# Mutating a minibinder against an archaeal Roadblock/LAMTOR2 domain

The target is a Roadblock/LAMTOR2 domain-containing protein from Archaea, possibly represented here by a single domain.

Target sequence: MAVAVEALRKLLHDFNARTGSKMSAIVSRSGVPVAWVLPDDAQVDNFATMAATLLGALEVIYATMKANPPTHVTVESEGGILSVREVTGKMFFVAMAERRSPALVRAIDEVIAKAKGLTS

Starting binder, 94 residues: HPTKADLDALLERRGVTDEFEEVKNELVDKYNKAKAAGDKDKAREAKAKIDFLKGLLANVKKDLVDDMDELTDDQVVKIARLHIENARKMLLPQ

Predicted structure:
């Protein structure tokens, strides 16, 4: 676990640099931050829990519609692109990037693949 | 492994259950007022928010139980409170 956390942090750092993302994290489904790269580390608990609450809320919505829970969430606003992606059944990736691009999508896919290898 | 009952006891002991009930009671009040006014649309909206809140908390608790072996009581309480605060912002804006 400790070795995987360092590798995950490096992965997130490289992701932020490549994509111009302000923040990224690997978070447990309950909202426990596992690894993160944020402008202000004091906000990690708030960021992680907000992402987990969002995912939990969407799961309630999908359950109401009798649909499978989402594994990919993308929210576009003037403030950027919020991406939430399942890594495992227990963990997810969350990031806020400045704009949508094909490079962003490829970078996210790479992060998910590598994170799965590091947490299995 | 901690059980849901262990989590419920902790949350009650630390006042978190009361904090959740406060959010729910505000929505129940909106429901009762809408029903008394004959406003079926607002009553339906309030009921949907109550049901949503209950579902969200149930999901949060399930996930917290899975993580409790790795968390202190203070960490569990903090996470639960943050989820309740987020839910309040979503369902009772202002």
């Amino acid at each position: 676990m400790a070795v995987a956390v360092e590798a995950l942090r490096k992965l997130l750092h490289d992701f932020n640099a490549r994509t111009g993302s302000k923040m990224s994290a690997i978070v447990s489904r309950s909202g426990v931050p596992v690894a993160w790269v944020l402008p202000d580390d004091a906000q990690v608990d708030n960021f992680a829990t907000m992402a987990a609450t969002l995912l939990g809320a969407l799961e309630v919505i999908y359950a109401t519609m009798k649909a499978n829970p989402p594994t990919h969430v993308t929210v576009e606003s003037e403030g950027g692109i919020l991406s939430v992606r399942e890594v495992t059944g227990k963990m997810f990736f969350v990031a806020m990037a400045e704009r949508r691009s094909p490079a962003l999508v490829r970078a996210i896919d790479e992060v998910i693949a590598k994170a799965k290898g590091l947490t299995s | 492994h901690p059980t849901k009952a262990d989590l419920d006891a902790l949350l009650e002991r630390r006042g978190v259950t009361d904090e959740f009930e406060e959010v729910k009671n505000e929505l129940v009040d909106k429901y009762n007022k809408a029903k008394a006014a004959g406003d079926k649309d607002k009553a339906r909206e309030a009921k949907a928010k109550i049901d949503f809140l209950k579902g969200l908390l149930a999901n949060v608790k399930k996930d917290l139980v899975d993580d409790m072996d790795e968390l202190t009581d203070d960490q569990v309480v903090k996470i639960a409170r943050l989820h309740i605060e987020n839910a309040r912002k979503m369902l009772l804006p202002q």

The binder rests on the target mainly through its third and fourth helices. On helix 3, Phe52 and Leu56 lie against a target helix, while Asp63, Leu64 and Asp67 meet the target's Ser28–Ser30 stretch, where a strand runs into a loop. Leu71, in the next binder loop, touches target Val32. Helix 4 lays Lys78, Leu82, His83 and Asn86 along target residues Asp45 to Thr53.

All structures and binding changes here come from a model's prediction of each variant's interface, not from measurement.

## Step 1: D63N

Binder Asp63 packs against target Arg29 and Ser30 and forms a salt bridge with the arginine. Swapping it for asparagine is predicted to improve binding.

Asn63 keeps the packing and trades the salt bridge for a hydrogen bond to Arg29's backbone, while binder Asn59 gains one to target Glu59. A neutral amide, able to both donate and accept, may suit this loop better than a charge. This variant becomes the current lead.

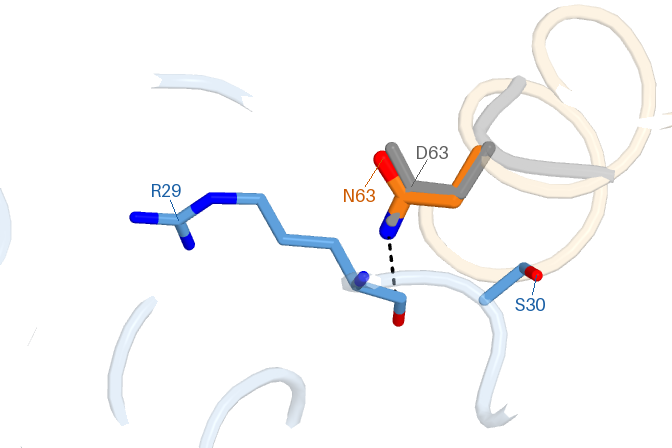
D63N beside target Arg29 and Ser30, with the old side chain gray, the new one orange and target residues blue. Only one of the repeated predictions is pictured each time, with dashes for its possible hydrogen bonds; the text follows the consensus of the predictions, so the two can differ.

## Step 2: D67G and N86L

Binder Asp67 hydrogen-bonds to target Ser28 and Ser30, and binder Asn86 to target Thr53. The pair of mutations is predicted to be strongly deleterious.

The model cannot place this variant reliably. Neither new residue offers side-chain hydrogen bonds, and glycine may also loosen helix 3, but the effects cannot be separated.

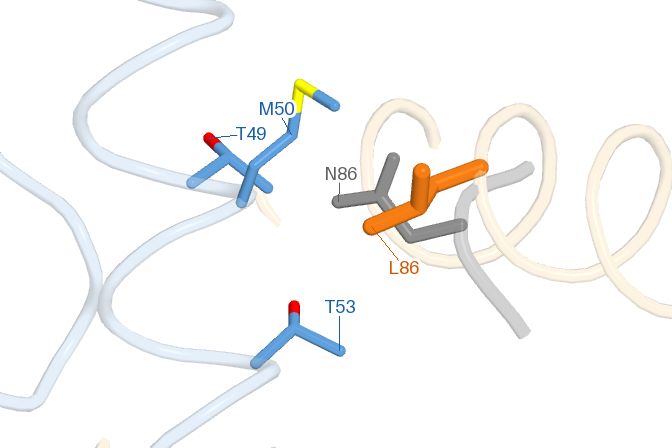
N86L near target Thr49, Met50 and Thr53.

## Step 3: F52Y, N63W and L82N

In the current lead, Phe52 covers target Ala57 and Val60, Asn63 meets Arg29 and Ser30, and Leu82 lies on Asp45 and Thr49. Predicted binding is severely impaired.

No dependable complex emerges. Tryptophan may crowd the target loop, and the other mutations add polarity where nonpolar side chains packed.

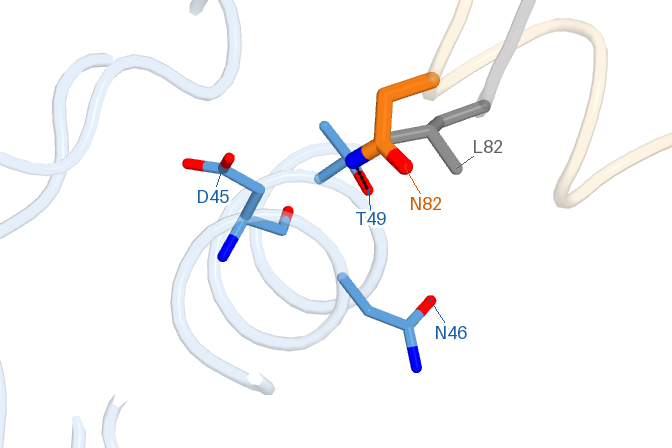
L82N near target Asp45, Asn46 and Thr49.

## Step 4: F52L and L64H

Binder Phe52 packs against target Ala57 and Val60, and binder Leu64 against target Ser30. Together, these mutations are predicted to impair binding greatly.

Leu52 and His64 touch the same partners as before, so the contacts do not explain the drop. The polar histidine ring may fit poorly in leucine's place, though this step does not isolate it.

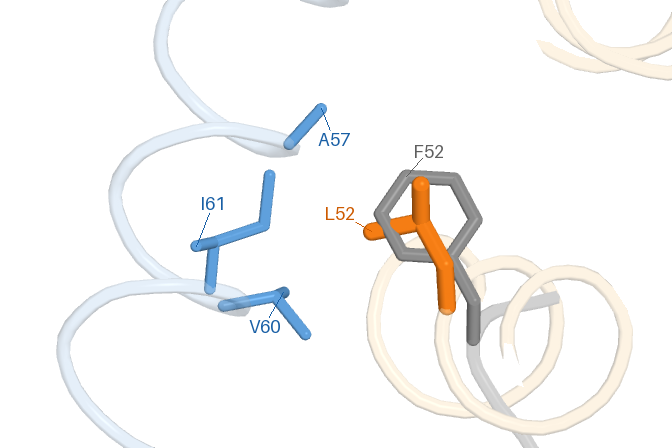
F52L facing target Ala57, Val60 and Ile61.

## Step 5: M90I

Binder Met90, on helix 4, only grazes target Thr53 and Ala57. Isoleucine here is predicted to be deleterious.

Ile90 still brushes Thr53 but no longer reaches Ala57. A shorter, beta-branched side chain probably follows this edge of the interface less well than flexible methionine. The lead keeps Met90.

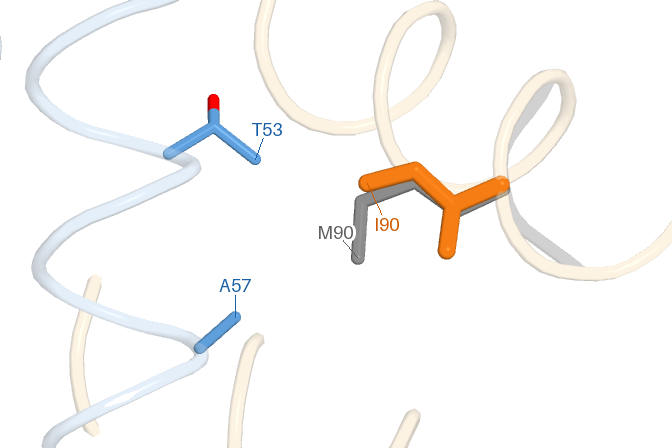
M90I near target Thr53 and Ala57.

## Step 6: N59L and K89A

Binder Asn59 hydrogen-bonds to target Glu59, while binder Lys89 has no lasting target contact. The model predicts that this combination improves binding.

Leu59 gives up the hydrogen bond and packs against target Gly56 and Glu59. Glycine leaves open space on a helix surface that leucine can plausibly fill. Ala89 stays clear of the target but could contribute indirectly. Both mutations enter the current lead.

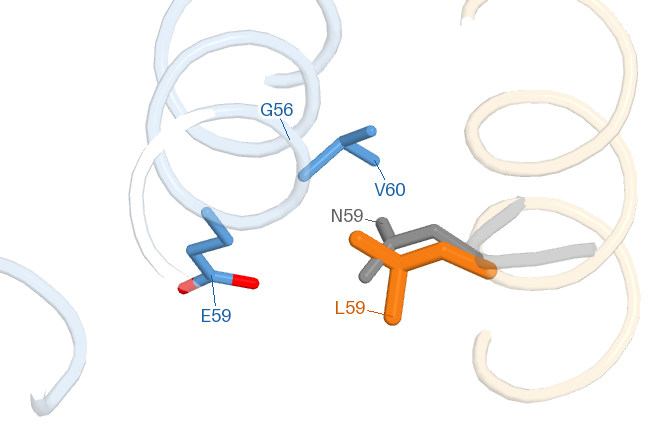
N59L beside target Gly56, Glu59 and Val60.

## Step 7: L64D, D67E and M90Q

Binder Leu64 touches target Ser30, Asp67 bonds to the target serines and now leans on Val32, and Met90 skims Thr53 and Ala57. A large loss of binding is predicted.

The binder's position becomes uncertain. Glutamate keeps the charge at 67 but may overreach the serines, and Asp64 puts another negative charge close by.

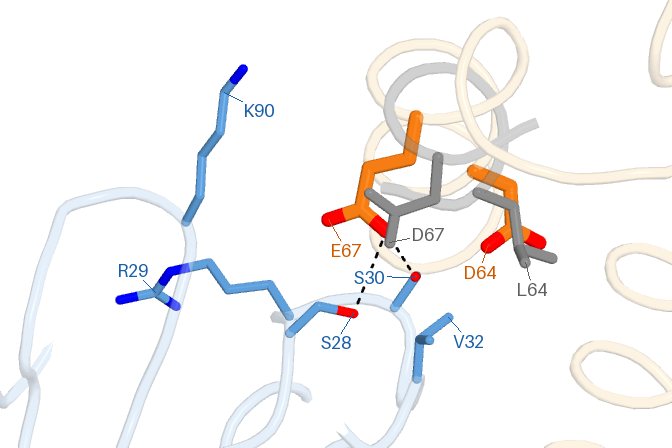
D67E and L64D near target Ser28, Arg29, Ser30, Val32 and Lys90.

## Step 8: L71R

Binder Leu71 packs against target Val32. Arginine in its place is predicted to be highly deleterious.

This mutation alone leaves the model without a trustworthy arrangement. A long, charged side chain is probably a poor partner for valine, suggesting that this nonpolar contact helps hold the interface together.

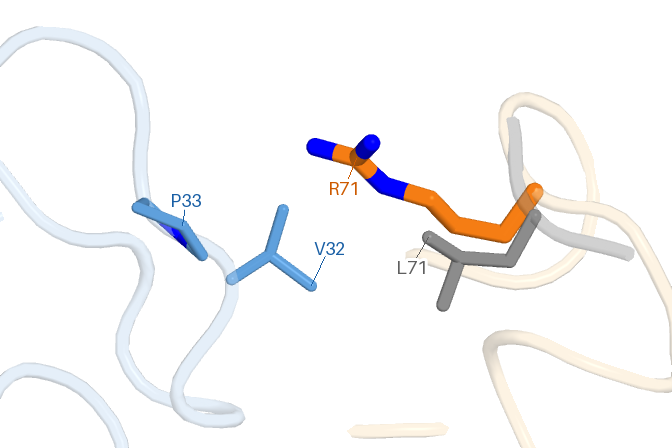
L71R beside target Val32 and Pro33.

## Step 9: N63D, L82R and H83Y

Binder Asn63 contacts target Arg29 and Ser30, and Leu82 covers Asp45 and Thr49. Binder His83 packs against target Thr49, Ala52 and Thr53, hydrogen-bonding to Thr53 and the Ser30 backbone. The triple mutation is predicted to impair binding sharply.

No clear binding mode remains. Asp63 was compatible with the starting complex, so suspicion falls more on the others. Tyrosine is probably too long for histidine's niche, and Arg82 brings no evident rescue despite the nearby target Asp45.

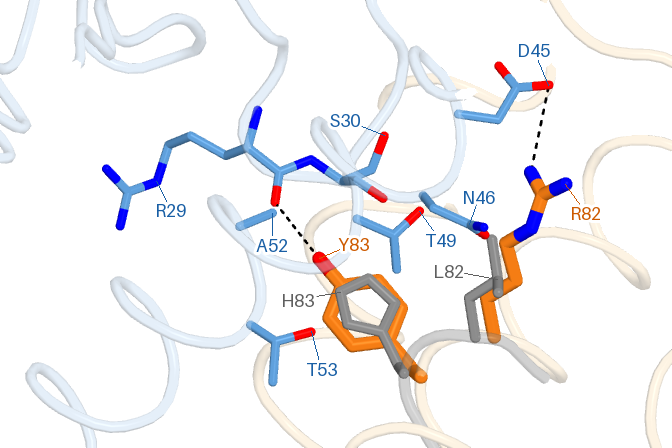
H83Y and L82R among target Arg29, Ser30, Asp45, Asn46, Thr49, Ala52 and Thr53.

## Step 10: F52Q, N63Q and L71A

Binder Phe52 rests on target Ala57 and Val60, Asn63 on Arg29 and Ser30, and Leu71 on Val32. These changes are predicted to be very deleterious.

The model fails to settle on a complex. Gln52 and Ala71 both reduce nonpolar surface, and Gln63 may carry its amide too far for the backbone hydrogen bond.

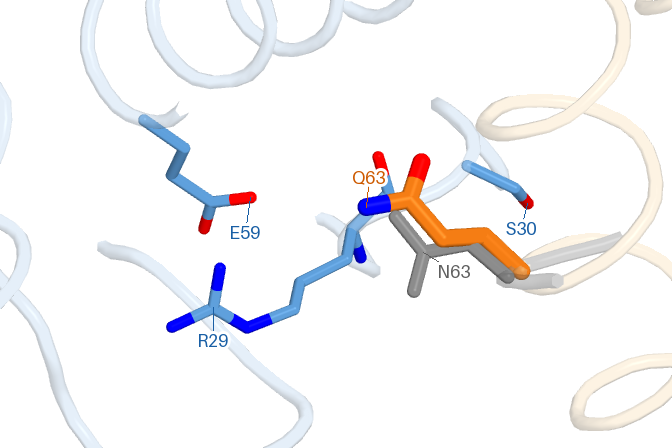
N63Q near target Arg29, Ser30 and Glu59.

## Step 11: D69P, E70G and A87M

Binder Asp69 and Glu70 end helix 3, Ala87 lies in helix 4, and none touches the target consistently. Binding is predicted to improve.

The new residues also stay off the target, but binder Leu56 gains packing against target Ala57 and Val60. The effect seems indirect: proline and glycine may reshape the turn out of helix 3, or Met87 may adjust the binder's internal packing. All three join the current lead.

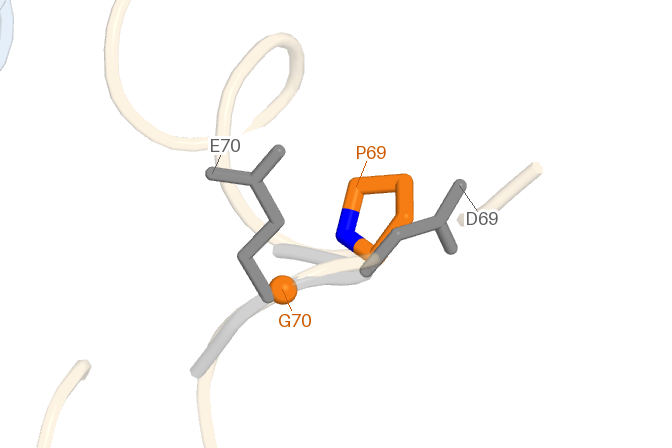
E70G and D69P, with no target residue close enough to draw.

## Step 12: D66P

Binder Asp66, late in helix 3, makes no persistent target contact. Proline here is predicted to be neutral.

Pro66 does not engage the target either. Proline usually disrupts helices, but may be tolerated this near the end of one. The lead retains Asp66.

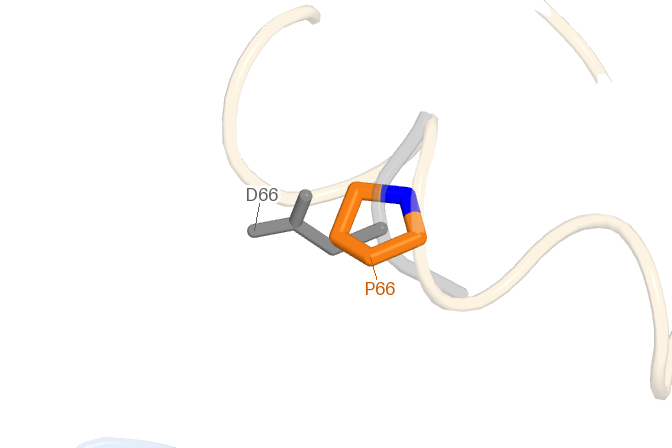
D66P, with no target residue in drawing range.

## Step 13: L56A, L64F and D67N

Binder Leu56 covers target Gly56, Ala57 and Val60, Leu64 touches Ser30, and Asp67 engages Ser28, Ser30 and Val32. The set is predicted to impair binding heavily.

The modelled placement is unreliable. Alanine may leave a gap, phenylalanine may crowd the target loop, and neutral asparagine may accept the serines' hydrogen bonds more weakly than aspartate.

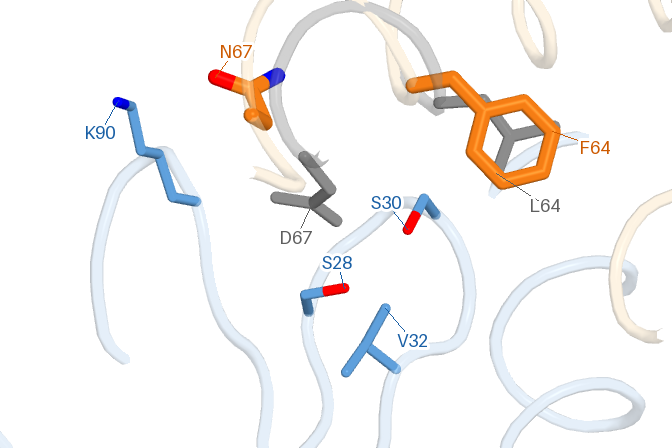
D67N and L64F, laid onto the earlier design's pose, near target Ser28, Ser30, Val32 and Lys90.

## Step 14: F52M and N86L

Binder Phe52 now reaches target Ile61 as well as Ala57 and Val60, and binder Asn86 hydrogen-bonds to target Thr53. The prediction is strongly deleterious.

Met52 keeps the same partners. Leu86 packs against target Met50 and Thr53 but loses the hydrogen bond, and binder His83 slips off target Ala52. With step 2, this suggests that position 86 needs its polar group, although N86L is never tried alone.

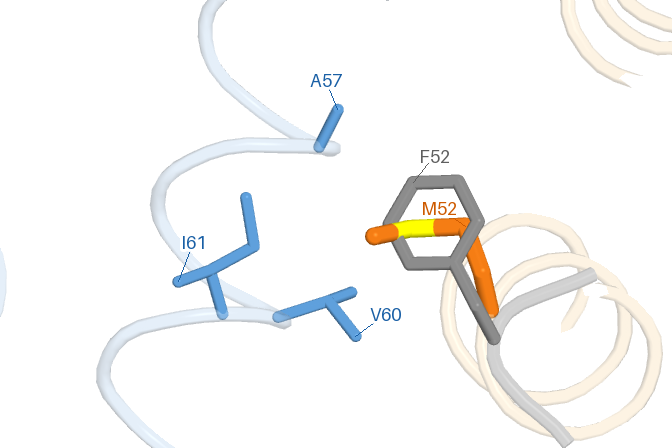
F52M against target Ala57, Val60 and Ile61.

## Step 15: L56M, L82Q and N86W

Binder Leu56 sits on target Gly56, Ala57 and Val60, Leu82 on Asp45 and Thr49, and Asn86 on Thr53. Predicted binding falls steeply.

No convincing complex is found. Methionine is a fairly conservative change, so bulky Trp86 and polar Gln82 are likelier causes.

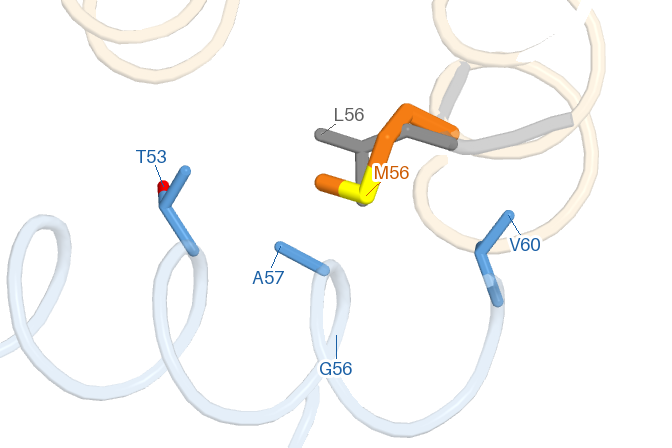
L56M near target Thr53, Gly56, Ala57 and Val60.

## Step 16: F52L, L57Y and V76T

Binder Phe52 packs against target Ala57, Val60 and Ile61, while binder Leu57 and Val76 have no regular target contact. The combination is predicted to be beneficial.

Leu52 keeps those partners, Tyr57 and Thr76 stay off the target, and binder Leu56 loses target Val60. The contacts do not account for the gain. Leucine's acceptance at 52 makes L64H the likelier problem in step 4, though the background differs. All three mutations are kept.

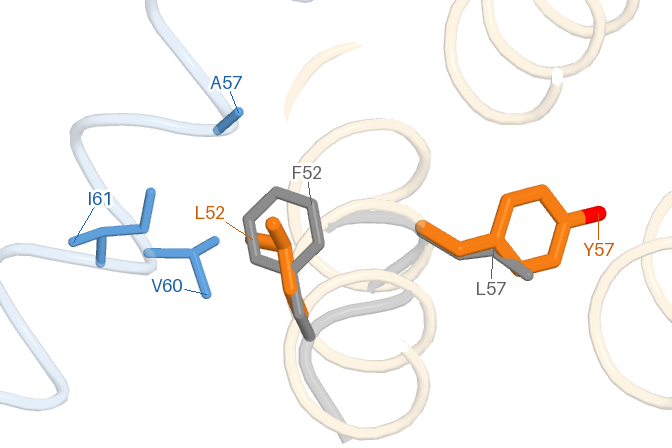
F52L and L57Y, shown with target Ala57, Val60 and Ile61.

## The resulting design

The step 16 variant is the best overall, with a confidently modelled interface and predicted binding far better than at the start. It carries F52L, L57Y, N59L, D63N, D69P, E70G, V76T, A87M and K89A.

Final sequence: HPTKADLDALLERRGVTDEFEEVKNELVDKYNKAKAAGDKDKAREAKAKIDLLKGLYALVKKNLVDDMPGLTDDQTVKIARLHIENMRAMLLPQ

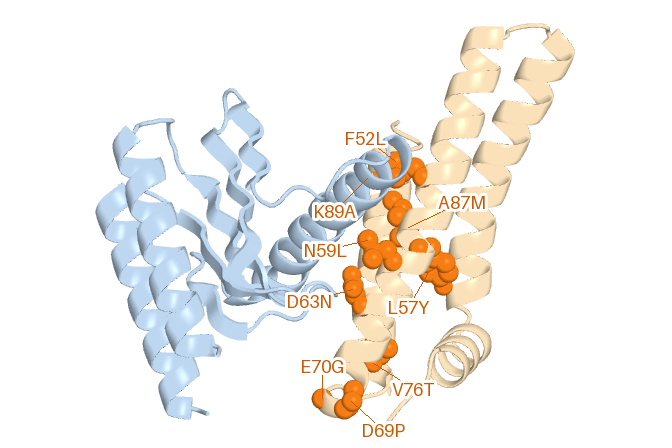
The final complex, with the target pale blue, the binder pale orange and side chains that differ from the start as orange spheres.

## What this target wants

The predictions favor nonpolar cover over the target helix from Gly56 to Ile61: leucine or phenylalanine at binder position 52, leucines at 56 and 59, and methionine rather than isoleucine at 90.

Around target Ser28 to Val32, they favor short polar side chains flanked by leucines. Binder Asn63 rests on Arg29 and Ser30, though its backbone hydrogen bond is absent from the final model. Binder Asp67 bonds to the serines, Leu64 packs on Ser30, and Leu71 covers Val32.

On binder helix 4, the favored designs keep Lys78 in a salt bridge with target Asp45, Leu82 over Asp45 and Thr49, and His83 and Asn86 hydrogen-bonded to Thr53.

The predictions most directly disfavor arginine at binder position 71. From combined mutations, they also argue against polar residues at 64 and 82, large aromatics at 63, 83 and 86, and replacing Asp67 or Asn86. Positions away from the target are worth varying, since mutations there can improve predicted binding indirectly.